# Design review: a minibinder for a Paenibacillus TolC family protein

The target is a TolC family protein from Paenibacillus, and the sequence used here may represent just one of its domains.

Target sequence: MDETLWQQEHTVTSNVYGDRYLSTNAAIAATQNRKTQLELTKKIEVTYSEANQALQAYTEEARNVEDLRVDLRRMEIRYKVGAVSKHEVNAFGLKLKQAEAERDIAALKFYAMQEKAEAMKKGFIS

Starting binder, 65 residues: MKYIKLALKSIKDEIEELKEAGEISDETVKKLMNKAEEIEEDAEDGDEDDVIKMVEALLRLIKSL

Structure prediction before any mutation:
Amino acid sequence: MDETLWQQEHTVTSNVYGDRYLSTNAAIAATQNRKTQLELTKKIEVTYSEANQALQAYTEEARNVEDLRVDLRRMEIRYKVGAVSKHEVNAFGLKLKQAEAERDIAALKFYAMQEKAEAMKKGFIS
Amino acid sequence: MKYIKLALKSIKDEIEELKEAGEISDETVKKLMNKAEEIEEDAEDGDEDDVIKMVEALLRLIKSL
């Protein structure tokens, strides 16, 4: 039956061509996948590096806040014994409020970076 | 985001301290508080990176006073 032989030839040719096409596309996809994975790994590493820098900045600001709190406590004692004015204590209180805002912004940046890194990690694994 | 609200609360506390110290006018207090409220509203549906930049810019503005 000529039609059956033609179908077998067509099927075999199509499968061989399809297998070469799929093998070529698989090699291209594997190369593109490796490049994409490398790029994602670099982005994840950069994001974690930025998060670590933000954590260090927060740690420095938190230390500064605590140092200023100690200093304010000393100023309050000196105010009680008349060694400094109320104005000087209030000026130091403003300095502390500024430092607290800086600390809280540093914390915001750290948690934003940490959330970004975790989201990239989930997308990379999933 | 809870940390955006926390940072803005710290900024609002500083604005109040500046007002009580007489360092800024009532008009300046109103402008700064309105900016803080606008950022808080934008934080509900805005891009987090953009909101963080707005918070930083507000603190820089206050530092320049």
């Amino acid at each position: 039956m000529d039609e059956t032989l033609w179908q077998q030839e067509h099927t075999v040719t199509s499968n061989v061509y399809g297998d070469r096409y799929l093998s070529t596309n698989a090699a291209i996809a594997a190369t593109q996948n490796r490049k994409t994975q490398l790029e994602l790994t670099k982005k994840i590493e950069v994001t974690y590096s930025e998060a670590n820098q933000a954590l260090q900045a927060y740690t420095e600001e938190a230390r500064n806040v605590e140092d200023l709190r100690v200093d304010l406590r000393r100023m309050e004692i000196r105010y009680k014994v008349g060694a400094v004015s109320k104005h000087e204590v209030n000026a130091f209180g403003l300095k502390l409020k500024q430092a607290e805002a800086e600390r809280d912004i540093a914390a915001l940046k750290f948690y934003a970076m940490q959330e970004k890194a975790e989201a990239m990690k989930k997308g990379f694994i999933s | 985001m809870k940390y955006i609200k926390l940072a803005l609360k710290s900024i609002k506390d500083e604005i109040e301290e500046l007002k009580e110290a007489g360092e800024i006018s009532d008009e300046t207090v109103k402008k700064l508080m309105n900016k803080a409220e606008e950022i808080e509203e934008d934080a509900e549906d805005g891009d987090e990176d953009d909101v963080i930049k707005m918070v930083e810019a507000l603190l820089r503005l206050i530092k320049s006073l």

The site is a helical stretch of the target running from about Asn90 to Ala112, where leucines, alanines, an isoleucine and a tyrosine lie among charged side chains. The starting binder meets it with helices 1 and 3. Residues numbered 90 and above belong to the target, and all mutations are in the binder.

Every structure and outcome here comes from computation, and none has been measured. Each step mutates the working design, the best so far, and is compared with it.

## 1. Leu6Arg + Glu17Met

In helix 1, Leu6 rests against the target's Asp104, and Glu17 lies on Leu94 and Lys97. Predicted affinity is higher with this pair, which enters the working design.

Met17 keeps both neighbours and adds Gly93, while Arg6 only grazes Asp104. Methionine plausibly suits the greasy surface of Leu94 and the Lys97 stalk better than a carboxylate does. Arginine also offers a charge complementary to Asp104, so either mutation could contribute.

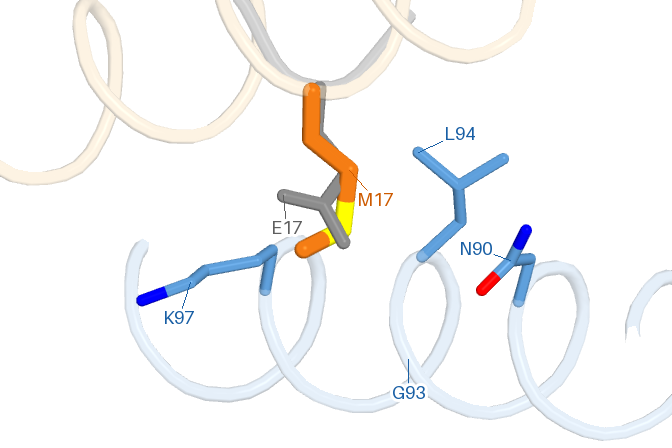
Glu17Met beside the target's Asn90, Gly93, Leu94 and Lys97, with the old side chain gray, the new one orange and target residues blue. Only one of the repeated predictions is pictured each time, with dashes for its possible hydrogen bonds; the text follows the consensus of the predictions, so the two can differ.

## 2. Ile4Trp + Asp13Ile

Ile4 sits against the target's Leu108, while Asp13 just brushes Lys97. The variant is predicted to bind far worse and is dropped.

The binder adopts another pose, in which neither new residue holds a steady contact. Tryptophan may be too bulky beside Leu108, and removing a negative charge near Lys97 may add to the cost.

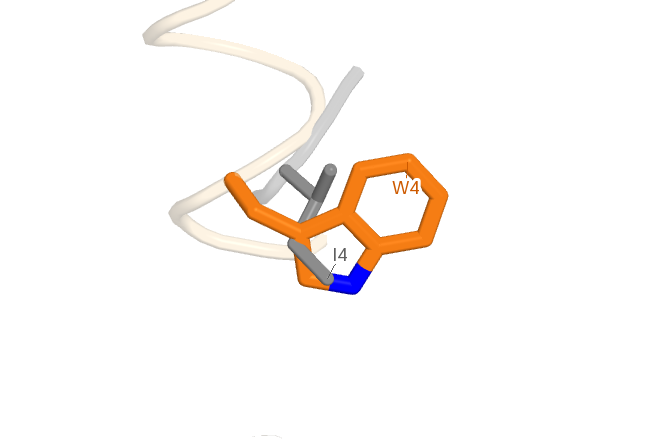
Ile4Trp, with the old binder overlaid on the variant's pose and no target residue near enough to draw.

## 3. Leu18Val + Glu48Tyr

Leu18 touches the target's Leu94, and Glu48, in helix 3, sits near the like-charged Glu115. Predicted affinity is about the same, so the working design stays.

Val18 still reaches Leu94, and Tyr48 lies across Leu108, Tyr111 and Ala112. Relieving the repulsion at 48 might offset a smaller side chain at 18, or both mutations might matter little.

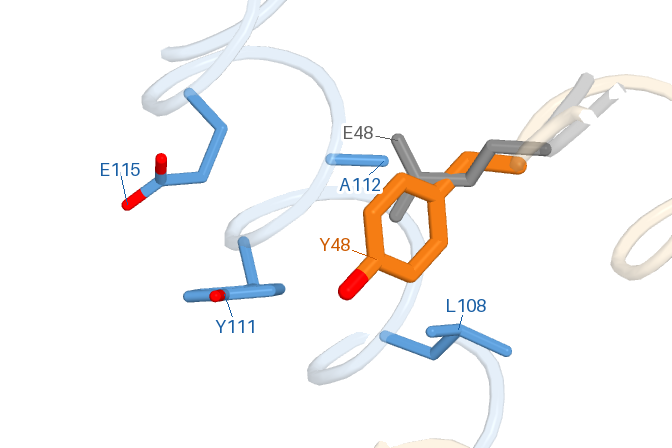
Glu48Tyr with the target's Leu108, Tyr111, Ala112 and Glu115.

## 4. Tyr3Trp + Lys63Asn

Tyr3 covers the target's Leu108 and Tyr111. Far along the interface, Lys63 leans on Gln98 and forms a salt bridge with Glu102. The modelled interface deteriorates sharply, and neither mutation is kept.

No reliable placement of the binder emerges. Asparagine lacks the reach and charge for the salt bridge, and the larger indole may not fit where tyrosine does.

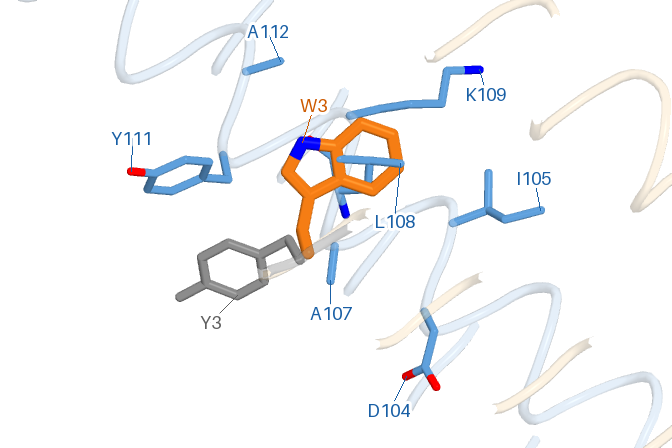
Tyr3Trp overlaid on the earlier pose, among target residues including Leu108, Tyr111 and Ala112.

## 5. Ser10Gln + Lys63Gly

Ser10 nestles against the target's Ala101 and Asp104 and hydrogen-bonds to the latter, while Lys63 pairs with Glu102. This variant is expected to be a much weaker binder and is set aside.

Again the pose is uncertain. Glutamine probably needs more room than serine has, and glycine both removes the salt bridge and tends to destabilize helices.

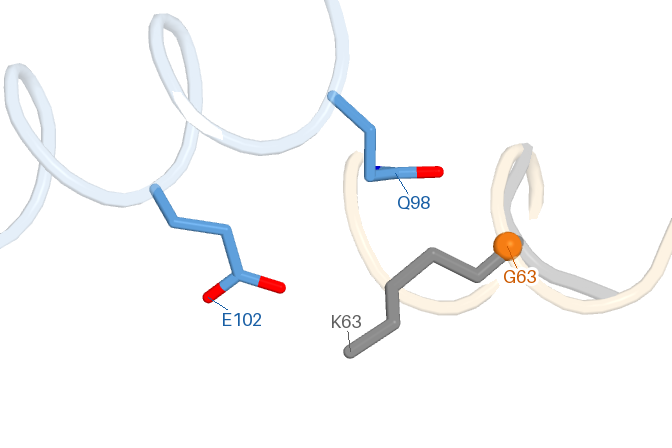
Lys63Gly overlaid on the earlier pose, with the target's Gln98 and Glu102.

## 6. Ala7Ser + Glu48Met

Ala7 lies against the target's Asp104, and Glu48 is still close to Glu115. Predicted affinity is lower, leaving the working design unchanged.

Ser7 hydrogen-bonds to the Asp104 backbone, and Met48 touches Tyr111. These contacts do not explain the loss. One possibility is that the new bond fails to repay the cost of burying a hydroxyl and replacing a strong helix former.

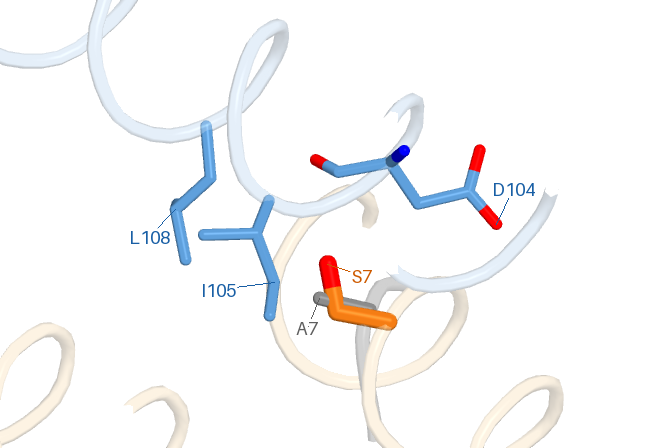
Ala7Ser with the target's Asp104, Ile105 and Leu108.

## 7. Met17Leu + Leu59Met

Met17 spans the target's Gly93, Leu94 and Lys97, while Leu59 in helix 3 meets Ala101, Glu102 and Ile105. The variant is predicted to bind about as well and is not adopted.

Leu17 gives up Gly93, whereas Met59 keeps the leucine's partners and adds Gln98. Both positions seem to tolerate hydrophobic side chains of similar size, though a gain could be masking a loss.

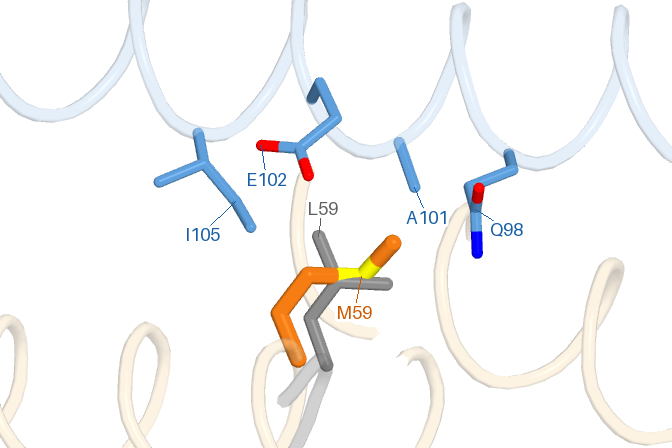
Leu59Met with the target's Gln98, Ala101, Glu102 and Ile105.

## 8. Ala7Trp + Met17Tyr

Ala7 abuts the target's Asp104, and Met17 covers the patch around Leu94. With these mutations the binder is predicted to bind far more weakly, so both are discarded.

The pose changes, and neither ring finds a lasting partner. Position 7 appears to sit very close to the target helix, where tryptophan could force the chains apart. The effect of Tyr17 cannot be separated from this.

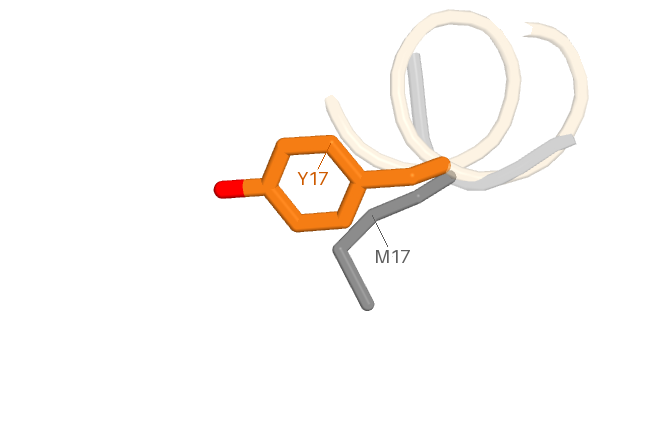
Met17Tyr, with the old binder overlaid on the variant's pose and no target residue within drawing range.

## 9. Tyr3Asn + Leu59Val

Tyr3 lies on the target's Leu108 and Tyr111, and Leu59 on Ala101, Glu102 and Ile105. Predicted affinity is much lower, and the working design stands.

Asn3 retains its neighbours but offers them little nonpolar surface. Val59 reaches only Ile105. Elsewhere, Glu14 loses its packing on Lys97 and Lys63 its packing on Gln98, suggesting that the smaller side chains loosen the wider interface.

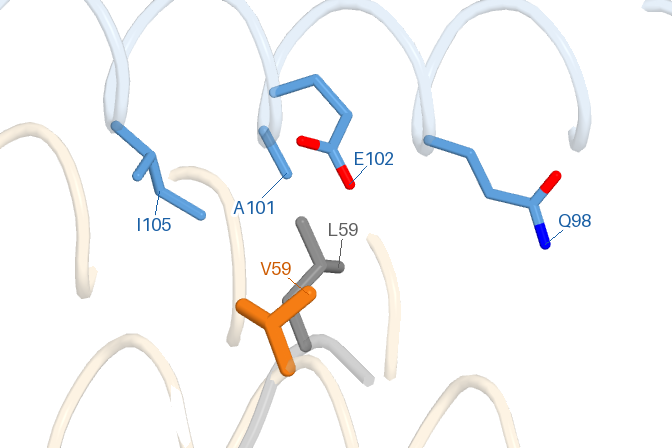
Leu59Val with the target's Gln98, Ala101, Glu102 and Ile105.

## 10. Ser10Phe + Asp49Gln

Ser10 hydrogen-bonds to the target's Asp104 beside Ala101, and Asp49 forms a salt bridge with Lys116. The pair is predicted to bind far worse and goes no further.

The model cannot place this binder with confidence. Phenylalanine loses the hydroxyl and probably overfills the space, while glutamine removes the charge that pairs with Lys116.

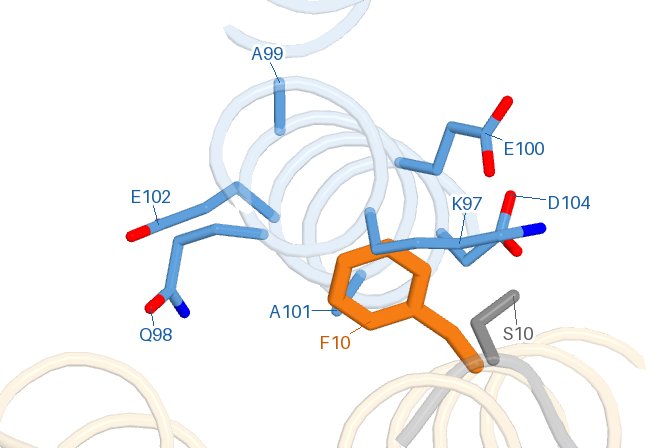
Ser10Phe overlaid on the earlier pose, among target residues including Lys97, Ala101 and Asp104.

## 11. Arg6Gln + Ala21Glu

Arg6 and Ala21 make only glancing contact, with the target's Asp104 and Leu94 respectively. The modelled interface is essentially as good as before, and the working design is retained.

Gln6 hydrogen-bonds to Asp104, and Glu21 both touches and hydrogen-bonds to Asn90. Such bonds at the rim of an interface compete with water, which may be why they bring no net gain.

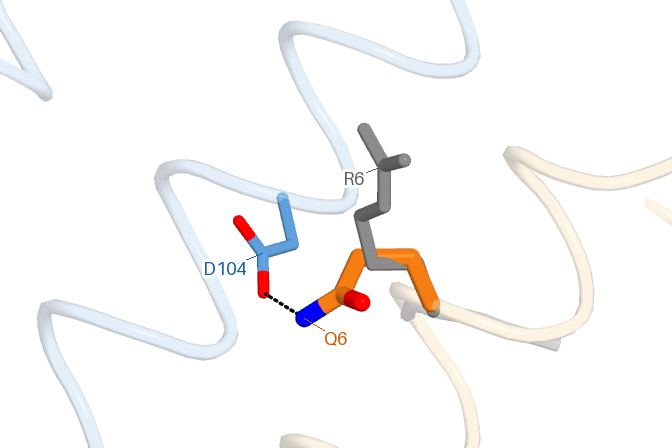
Arg6Gln with the target's Asp104.

## 12. Glu14Arg + Glu56Ile

Glu14 lies along the target's Lys97 and Gln98, hydrogen-bonding to Gln98. Glu56 rests on Lys109 and forms a salt bridge with it. The result is expected to be a far weaker binder and is not carried forward.

There is no dependable pose to inspect. Both mutations remove an acid beside a target lysine, and Arg14 would put a positive charge near Lys97, so poorer charge matching is a likely cause.

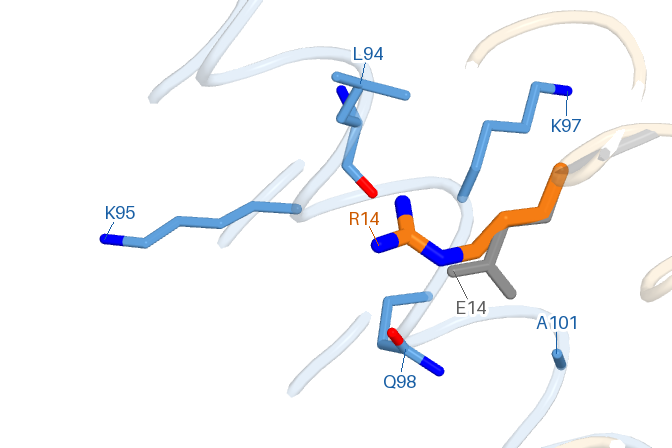
Glu14Arg overlaid on the earlier pose, with the target's Leu94, Lys95, Lys97, Gln98 and Ala101.

## 13. Glu14Asp + Leu18Met

Glu14 contacts the target's Lys97 and Gln98, and Leu18 sits a helical turn away on Leu94. Predicted affinity falls steeply, so both original residues stay.

The new side chains touch the same partners, but Asp14 lacks the hydrogen bond to Gln98. That suggests length matters at 14 even when charge is preserved. The contacts account only partly for so large a drop, and Met18 may share responsibility.

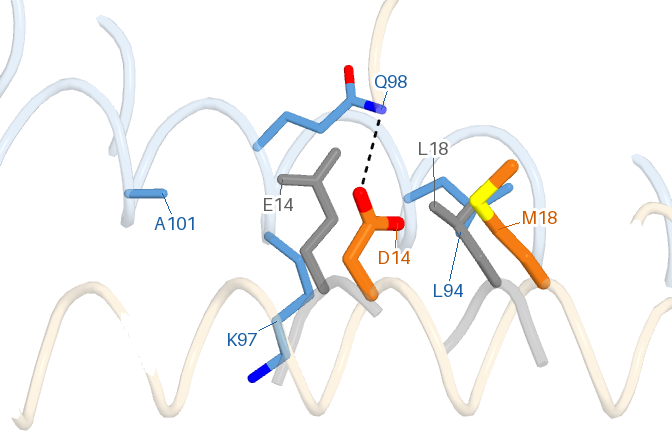
Glu14Asp + Leu18Met with the target's Leu94, Lys97, Gln98 and Ala101.

## 14. Ser10Asn + Ile52Ala

Ser10 fits against the target's Ala101 and Asp104, while Ile52 in helix 3 presses on Leu108. The modelled interface deteriorates greatly, and the variant is dropped.

Asn10 keeps the hydrogen bond to Asp104 but no longer packs against it, and Ala52 still touches Leu108. Helix 1 seems to shift: Tyr3 gains Ala107, and Asp13 forms a salt bridge with Lys97 as Glu14 loses that contact. Crowding at 10 and reduced hydrophobic cover at 52 could each be responsible.

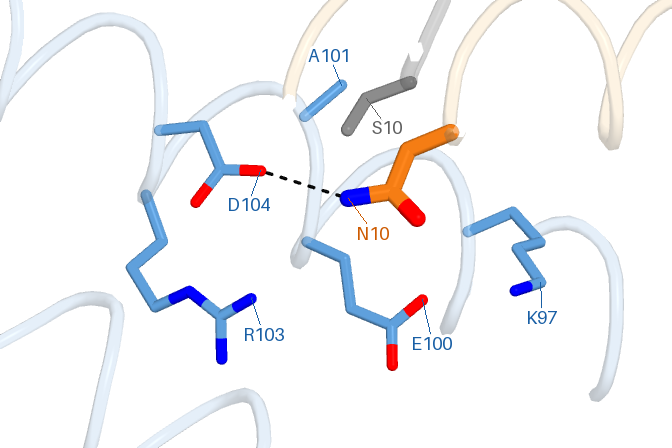
Ser10Asn with the target's Lys97, Glu100, Ala101, Arg103 and Asp104.

## 15. Ala21Asn + Glu48Ile

Ala21 only skims the target's Leu94, and Glu48 sits near the negative charge of Glu115. This variant is predicted to bind more tightly and becomes the working design.

Asn21 rests against Asn90, and Ile48 against Tyr111 and Ala112. Trading repulsion for hydrophobic contact is a plausible benefit. However, Tyr48 and Met48 also remove the charge without a net gain in their pairings, so isoleucine's shape, Asn21 or the different partner mutations may explain the difference.

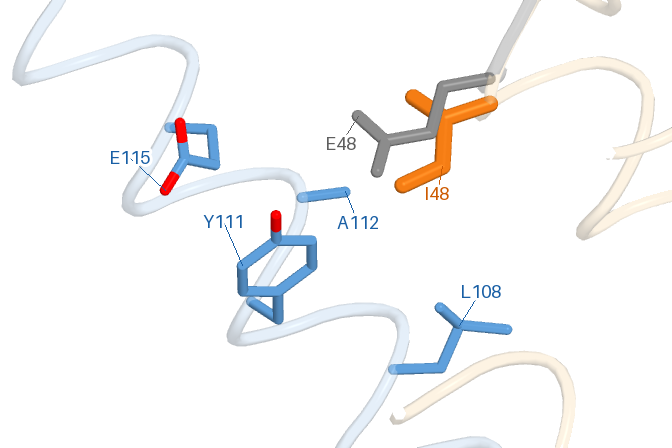
Glu48Ile with the target's Leu108, Tyr111, Ala112 and Glu115.

## 16. Tyr3Glu + Leu59Phe

Tyr3 lies over the target's Leu108 and Tyr111, and Leu59 meets Ala101, Glu102 and Ile105. Predicted affinity is far lower, so the working design remains that of step 15.

The binder settles elsewhere, with neither new residue in consistent contact. A carboxylate is a poor match for the Leu108 patch, and a rigid phenyl ring may not fit a space that accepts leucine or methionine.

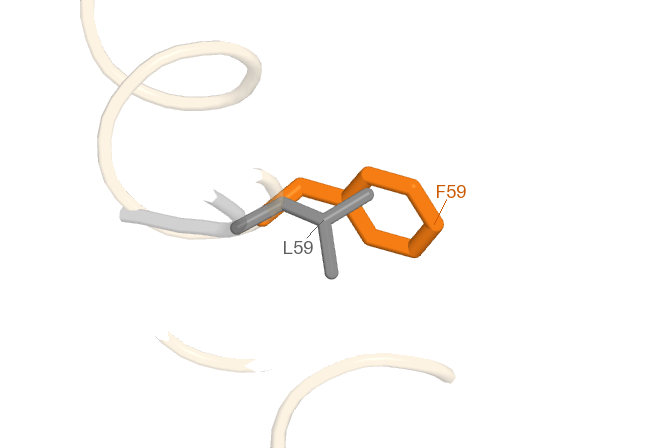
Leu59Phe, with the old binder overlaid on the variant's pose and no target residue close enough to show.

## The final design and what the target wants

The best design carries Leu6Arg + Glu17Met + Ala21Asn + Glu48Ile. It is predicted to bind far better than the starting binder, with a confidently modelled interface. In this model Arg6 forms a salt bridge with the target's Asp104, although it also lies near the like-charged Arg103.

Final binder: MKYIKRALKSIKDEIEMLKENGEISDETVKKLMNKAEEIEEDAEDGDIDDVIKMVEALLRLIKSL

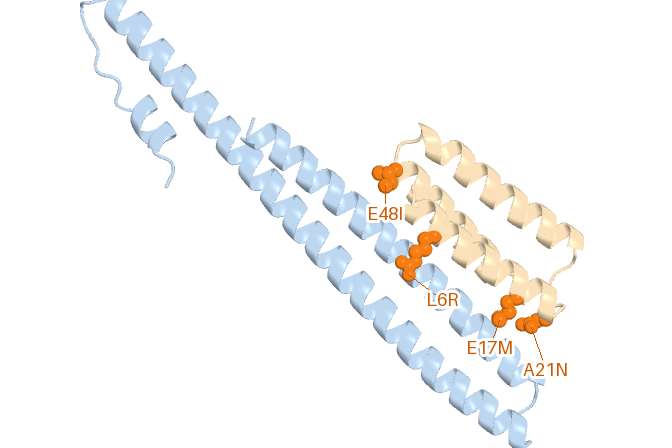
The whole final complex, with the target pale blue, the binder pale orange and side chains that differ from the start as orange spheres.

Because the mutations come in pairs, preferences at single positions are inferences. The predictions favor hydrophobic cover along the target helix: binder Tyr3, Ile4 and Ile52 around Leu108, Val55 on Ile105, leucine or methionine at 59 over Ala101 and Ile105, and Met17 and Leu18 on Leu94. Where helix 1 passes Asp104, they favor the small Ala7 and Ser10.

Around this core, the predictions favor keeping the long polar side chains that match the target: Glu14 with Lys97 and Gln98, Glu56 with Lys109, and Lys63 with Glu102. The rim looks more adaptable, with Arg6 by Asp104, Asn21 by Asn90, and Ile48 on Tyr111 and Ala112 in the best combination.

The changes to avoid, on these predictions, are enlarging positions 7 or 10, adding aromatic bulk at 4 or 59, shrinking 52 or 59, replacing Tyr3, and shortening or removing the charged partners at 14, 56 and 63.